Engineer: The target is a DUF1795 domain-containing protein from Kosakonia. Its site is a patch of acidic loops and strands with hydrophobic residues alongside, and the binder is an antibody Fv.

Target: MGSDRFLEGKAELLRGDEMSVQKLDFYADDEGITTDLTLPAFGAQAVQCTALECDVADGNIRETLAFLIHQQYAIFEKAVIAAQNYTLSIYSAALSELTLIRIYLLPPEKRCFGLLFSNEIDPEHGIGMKFTGCDLTKIGSAETAFL

Starting antibody: VH: QVQLQESGPGLVKPSETLSLTCTVSGGSDESGTYLWGWIRQPPGKGLEWIGSINTNGRPRYNPSLKSRVTISVDTSKNQFSLKMNSMTAADTAVYYCARTVYIINIDGDSWKRISLDYWGQGTLVTVSS VL: QSALTQPPSVSGAPGQRVAISCTGSSAILGAGSRVHWYQQLPRTAPKLLIYGTNKRPSGVPDRFSGSQSGTSASLVITGLQPEDEADYFCQSYDHFLGARVFGTGTKVTVL

Analyst: All structures and outcomes here are computed predictions, not measurements. H: and L: mark the antibody's heavy and light chains, each numbered sequentially; unprefixed residues are the target's. Each trial mutates the best design so far and is compared with it.

Engineer: True or false: H:Arg60Asn/H:Gly108Thr/H:Asp109Leu/H:Arg113Lys strengthens predicted binding. H:Arg60 salt-bridges Asp29 and Glu31, H:Gly108 lacks steady contacts, H:Asp109's backbone hydrogen-bonds to Arg62, and H:Arg113 bonds to the backbone around Asp30.

Analyst: True, it improves, and all four carry forward. The pose shifts: H:Asn60 and H:Lys113 hydrogen-bond to Asp30, H:Thr108 to Ala57's backbone, and H:Leu109 nestles against Phe26, Ile61 and Arg62. That added hydrophobic packing may help, though no mutation is isolated.

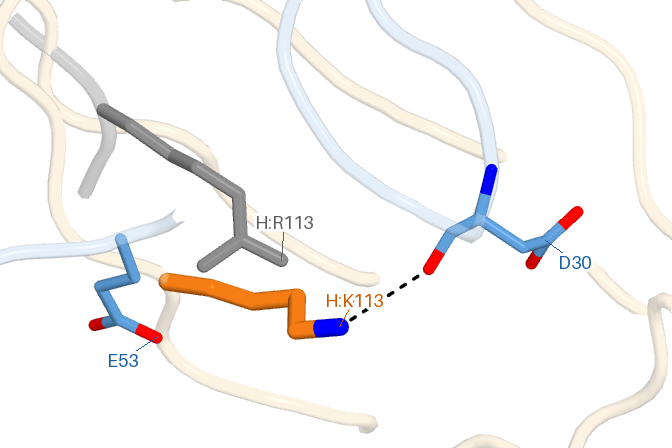
H:Arg113Lys near Asp30 and Glu53, with the old side chain gray, the new orange and target residues blue. Throughout, dashed lines are the polar contacts of just the one model drawn; the text goes by what most predictions agree on, which may be fewer bonds.

Engineer: Say we make H:Leu109Ala/H:Ser110Arg/L:Phe96Val. The leucine sits as described, H:Ser110 hydrogen-bonds to the Ala57 and Gly59 backbones, and L:Phe96 touches Glu124, His125, Ala142 and Phe146. Gain, loss or no change?

Analyst: A large predicted loss. Alanine loses Phe26 and Arg62, arginine bonds to Asp55's backbone instead, and valine only grazes the target. Smaller hydrophobic side chains probably fill these surfaces poorly.

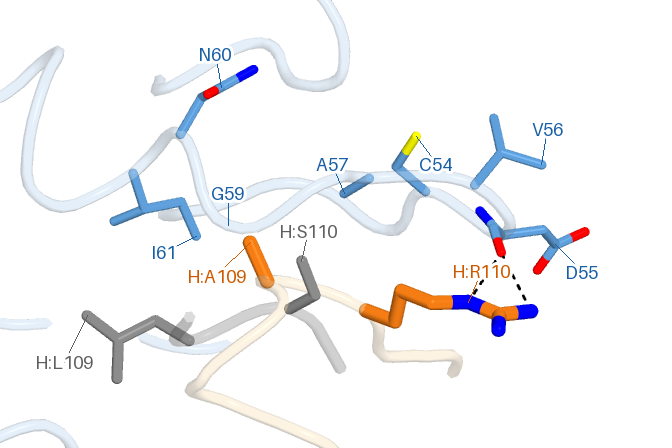
H:Ser110Arg/H:Leu109Ala near Asp55, Ala57, Gly59 and Ile61.

Engineer: What is the expected effect of H:Asn54Tyr/H:Tyr102Asn/L:Ser26Thr? H:Asn54 bonds to Ala28's backbone, H:Tyr102 covers Ala28, Gly32 and Ile33, and L:Ser26 brushes Glu143 and Leu147.

Analyst: Binding is expected to fall sharply. In a shifted pose, H:Tyr54 meets Tyr27 and Asp29, H:Asn102 meets Asp29 and Asp30, and L:Thr26 skims Leu147. Losing H:Tyr102's ring plausibly costs packing.

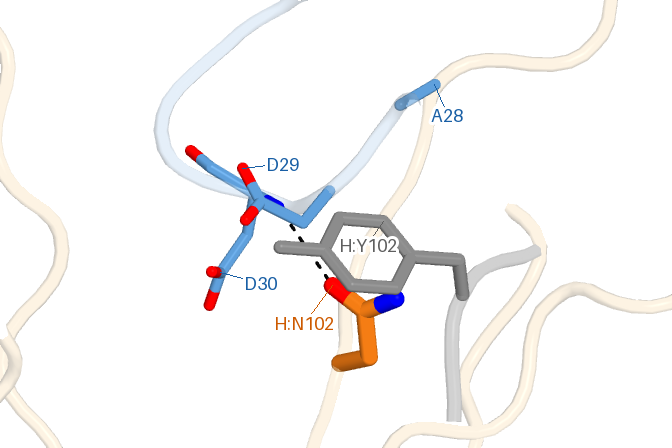
H:Tyr102Asn near Ala28, Asp29 and Asp30.

Engineer: True or false: H:Leu35Asp/H:Asp107Tyr/H:Lys112Tyr improves modelled binding. H:Leu35 rests on Ala28, Asp29 and Asp30, H:Asp107's backbone bonds to Arg62, and H:Lys112 grazes Glu53 through Asp55.

Analyst: False; it gets much weaker, with no reliable pose to inspect. Aspartate beside Asp29 and Asp30 would probably be repelled.

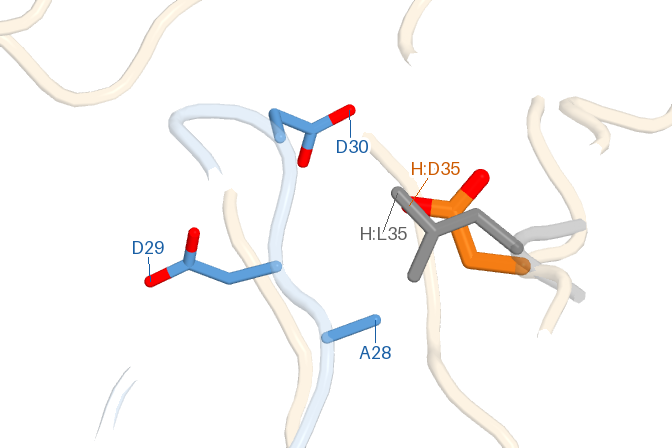
H:Leu35Asp overlaid near Ala28, Asp29 and Asp30.

Engineer: Suppose we make H:Ser52Ala/H:Tyr102Gly/H:Asn105Asp/H:Leu109Ser. H:Ser52 hydrogen-bonds to Asp30, H:Asn105 brushes Ala57, and the tyrosine and leucine cover Ile33 and Phe26 respectively. Gain, loss or neither?

Analyst: A large computed loss, leaving the antibody's placement uncertain. Removing a hydrogen-bond donor and two packing side chains together may be responsible.

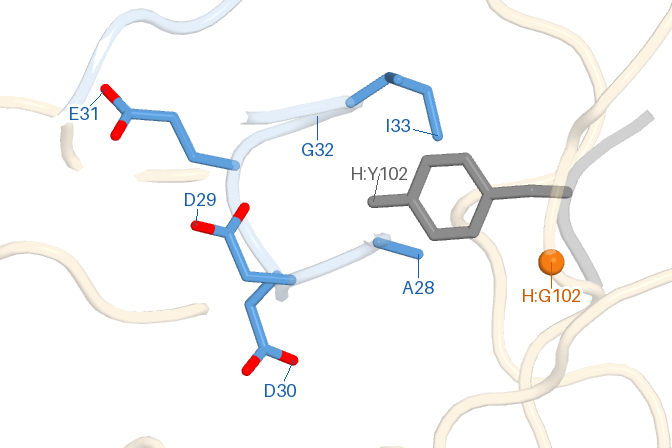
H:Tyr102Gly overlaid near Ala28 through Ile33.

Engineer: What should L:Ser26Thr/L:Arg34Asn/L:Arg100Ser do? The serine skims Leu147, while L:Arg34 and L:Arg100 salt-bridge Asp55 and Asp30 respectively.

Analyst: It is expected to diminish binding. L:Thr26 leans on Leu147, L:Asn34 hydrogen-bonds to Glu53, and L:Ser100 finds no lasting partner. Those contacts apparently cannot replace the salt bridges on this acidic surface.

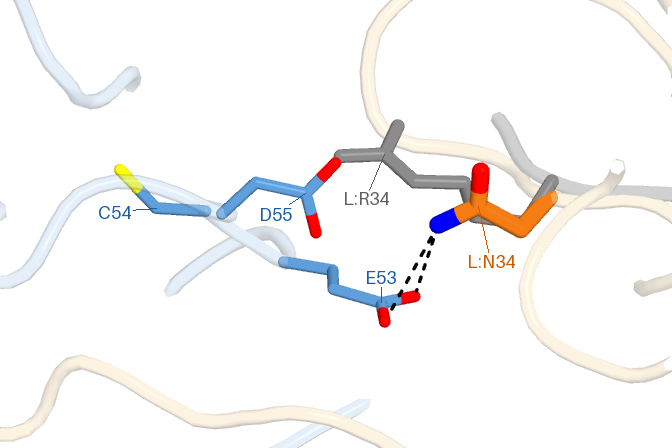
L:Arg34Asn near Glu53, Cys54 and Asp55.

Engineer: True or false: H:Leu35Phe/H:Asn105Ile/H:Ser110Lys/L:His95Gln strengthens predicted binding. H:Leu35 touches Ala28 through Asp30, H:Asn105 grazes Ala57, H:Ser110 bonds to that loop's backbone, and L:His95 bonds to Glu31 and touches Phe146.

Analyst: False; it weakens greatly, and new contacts cannot be assigned. Bulkier residues at H:35 and H:110 might crowd close-fitting spots.

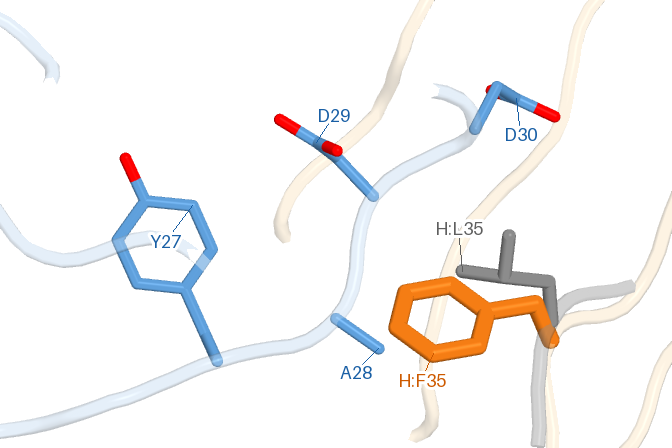
H:Leu35Phe overlaid near Tyr27 through Asp30.

Engineer: Say we introduce H:Asn56Asp/H:Trp111Val/L:Ser26Asn. H:Asn56 has no steady partner, H:Trp111 spans Gly32, Ile33 and Ala51 through Glu53, and L:Ser26 brushes Leu147. Gain, loss or no change?

Analyst: A predicted loss. The pose moves, with valine touching Ile33 and pairing backbones with Cys54, while H:Asp56 and L:Asn26 hardly reach the target. Valine probably cannot replace tryptophan's broad face.

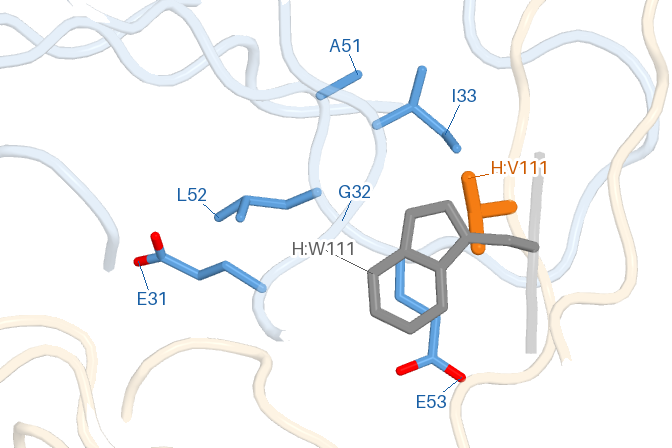
H:Trp111Val near Gly32, Ile33, Ala51 and Glu53.

Engineer: What is expected from H:Asn60Gln/H:Tyr102Phe/H:Trp111Tyr/L:Phe96Leu? The heavy-chain residues hydrogen-bond to Asp30, Asp29's backbone and Ala51's backbone respectively; L:Phe96 lies against Ala142 and Phe146.

Analyst: Much weaker predicted binding. H:Gln60 only grazes Asp29, H:Phe102 touches Ala28 and Asp29, H:Tyr111 bonds to Asp30's backbone, and L:Leu96 meets Leu116, His125 and Ala142. Those original hydrogen bonds vanish, as do those of H:Ser52 and H:Asn54, suggesting that even conservative mutations can upset this network.

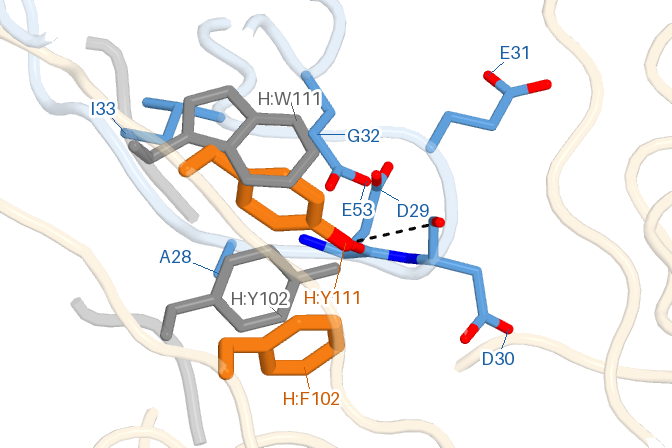
H:Trp111Tyr/H:Tyr102Phe near Ala28 through Ile33 and Glu53.

Engineer: True or false: H:Thr108Gly/H:Ser110Met/L:Arg100Tyr improves computed binding. Both heavy-chain residues hydrogen-bond to Ala57's backbone, and L:Arg100 pairs with Asp30.

Analyst: False; it drops steeply, without a trustworthy pose. Losing two small hydroxyl side chains and the charge facing Asp30 is a possible cause.

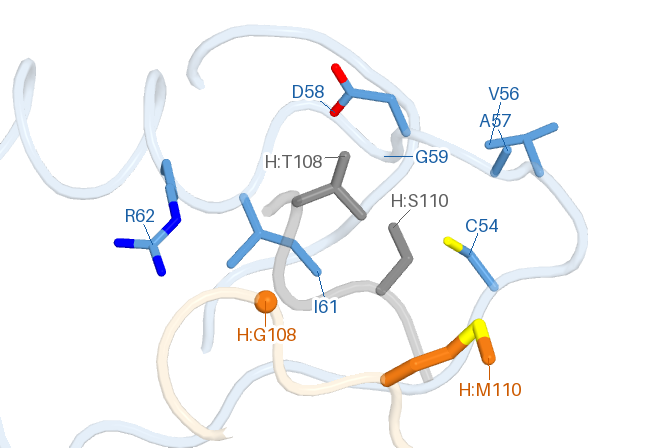
H:Ser110Met/H:Thr108Gly overlaid near Ala57, Asp58 and Gly59.

Engineer: Suppose we make H:Leu35Ser/L:Tyr93His/L:His95Leu. H:Leu35 and L:Tyr93 both touch Asp30, and L:His95 hydrogen-bonds to Glu31. Gain, loss or neither?

Analyst: A large predicted loss. No dependable arrangement emerges, but reduced packing and leucine's inability to hydrogen-bond through its side chain could contribute.

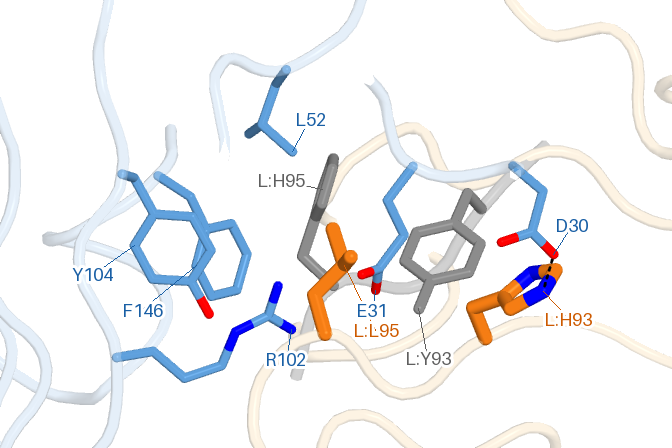
L:His95Leu/L:Tyr93His near Asp30, Glu31 and Phe146.

Engineer: What is the expected effect of H:Asp107Glu/L:Ala31Arg/L:Gly98Arg? H:Asp107's backbone bonds to Arg62, L:Ala31 skims Leu147, and L:Gly98 has no stable contact.

Analyst: They are expected to enhance binding, and all three carry forward. H:Glu107 keeps the backbone bond. L:Arg98 salt-bridges Glu31 and hydrogen-bonds to Gln48, former partners of H:Arg60. That may outweigh the like charges, L:Arg98 near Arg102 and L:Arg31 near Lys130, though individual contributions are unresolved.

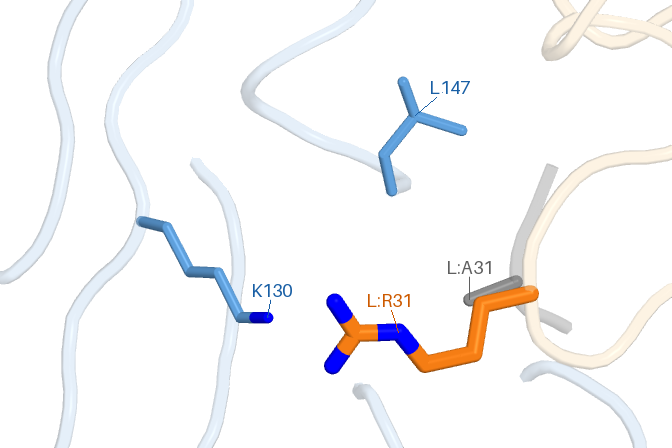
L:Ala31Arg near Lys130 and Leu147.

Engineer: True or false: H:Ser52Tyr/H:Glu107Gln/H:Thr108Tyr strengthens modelled binding. These residues hydrogen-bond to Asp30, Arg62 and Ala57 respectively.

Analyst: False; it becomes far weaker, with no credible placement. Tyrosines may be too large where serine and threonine fit.

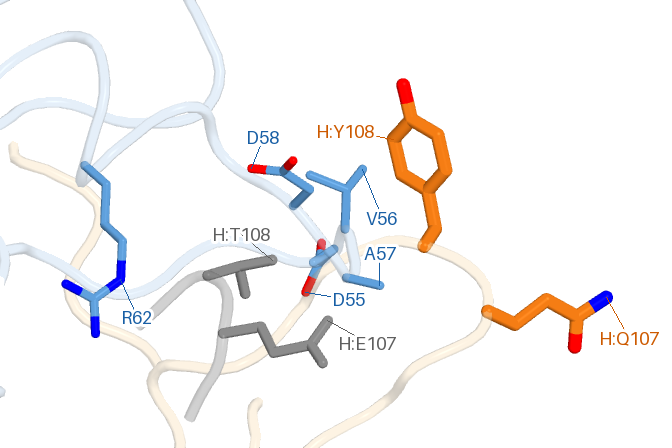
H:Thr108Tyr/H:Glu107Gln overlaid near Ala57, Asp58 and Arg62.

Engineer: Say we make H:Tyr102His/H:Lys113Trp/L:Gly32His. H:Tyr102 covers Ala28, Gly32 and Ile33, H:Lys113 bonds to Asp30's backbone, and L:Gly32 brushes Glu53. Gain, loss or no change?

Analyst: A predicted loss. H:His102 retains only Ala28, and H:Trp113 only its backbone bond to Glu53. L:His32 adds contacts with Leu52, Glu53, Leu106 and Pro107, apparently too little to compensate.

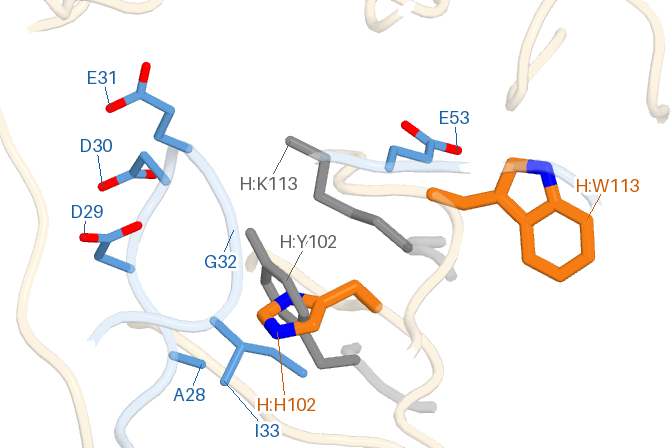
H:Tyr102His/H:Lys113Trp near Ala28 through Ile33 and Glu53.

Engineer: Which design is best overall?

Analyst: The predictions favor H:Arg60Asn/H:Asp107Glu/H:Gly108Thr/H:Asp109Leu/H:Arg113Lys/L:Ala31Arg/L:Gly98Arg, which improves on the start and has a confidently modelled interface.

Its sequence: VH: QVQLQESGPGLVKPSETLSLTCTVSGGSDESGTYLWGWIRQPPGKGLEWIGSINTNGRPNYNPSLKSRVTISVDTSKNQFSLKMNSMTAADTAVYYCARTVYIINIETLSWKKISLDYWGQGTLVTVSS VL: QSALTQPPSVSGAPGQRVAISCTGSSAILGRGSRVHWYQQLPRTAPKLLIYGTNKRPSGVPDRFSGSQSGTSASLVITGLQPEDEADYFCQSYDHFLRARVFGTGTKVTVL

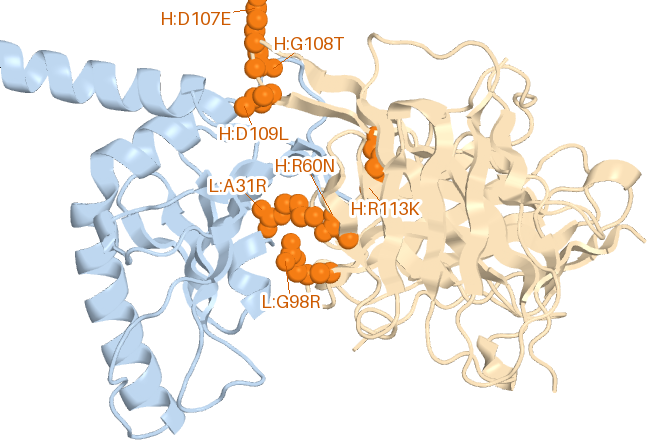
The whole final complex, target pale blue and binder pale orange, with mutated side chains as orange spheres.

Engineer: What does this target want from a binder?

Analyst: Mutations come in groups, so individual preferences are inferred. The predictions favor surrounding Asp30 with compact hydrogen-bond donors, H:Ser52 and H:Asn60, plus packing from H:Leu35 and L:Tyr93, with L:His95 bonding to Glu31. They favor arginines at L:34, L:98 and L:100, facing Asp55, Glu31 and Asp30.

In the heavy chain's third binding loop, they favor H:Tyr102 and H:Trp111 over Ile33, leucine at H:109 against Phe26 and Ile61, and small hydroxyl residues at H:108 and H:110 along Ala57's backbone. They disfavor acid beside Asp29 and Asp30, bulk at the small polar positions, shrinking the packing residues, and removing those salt bridges.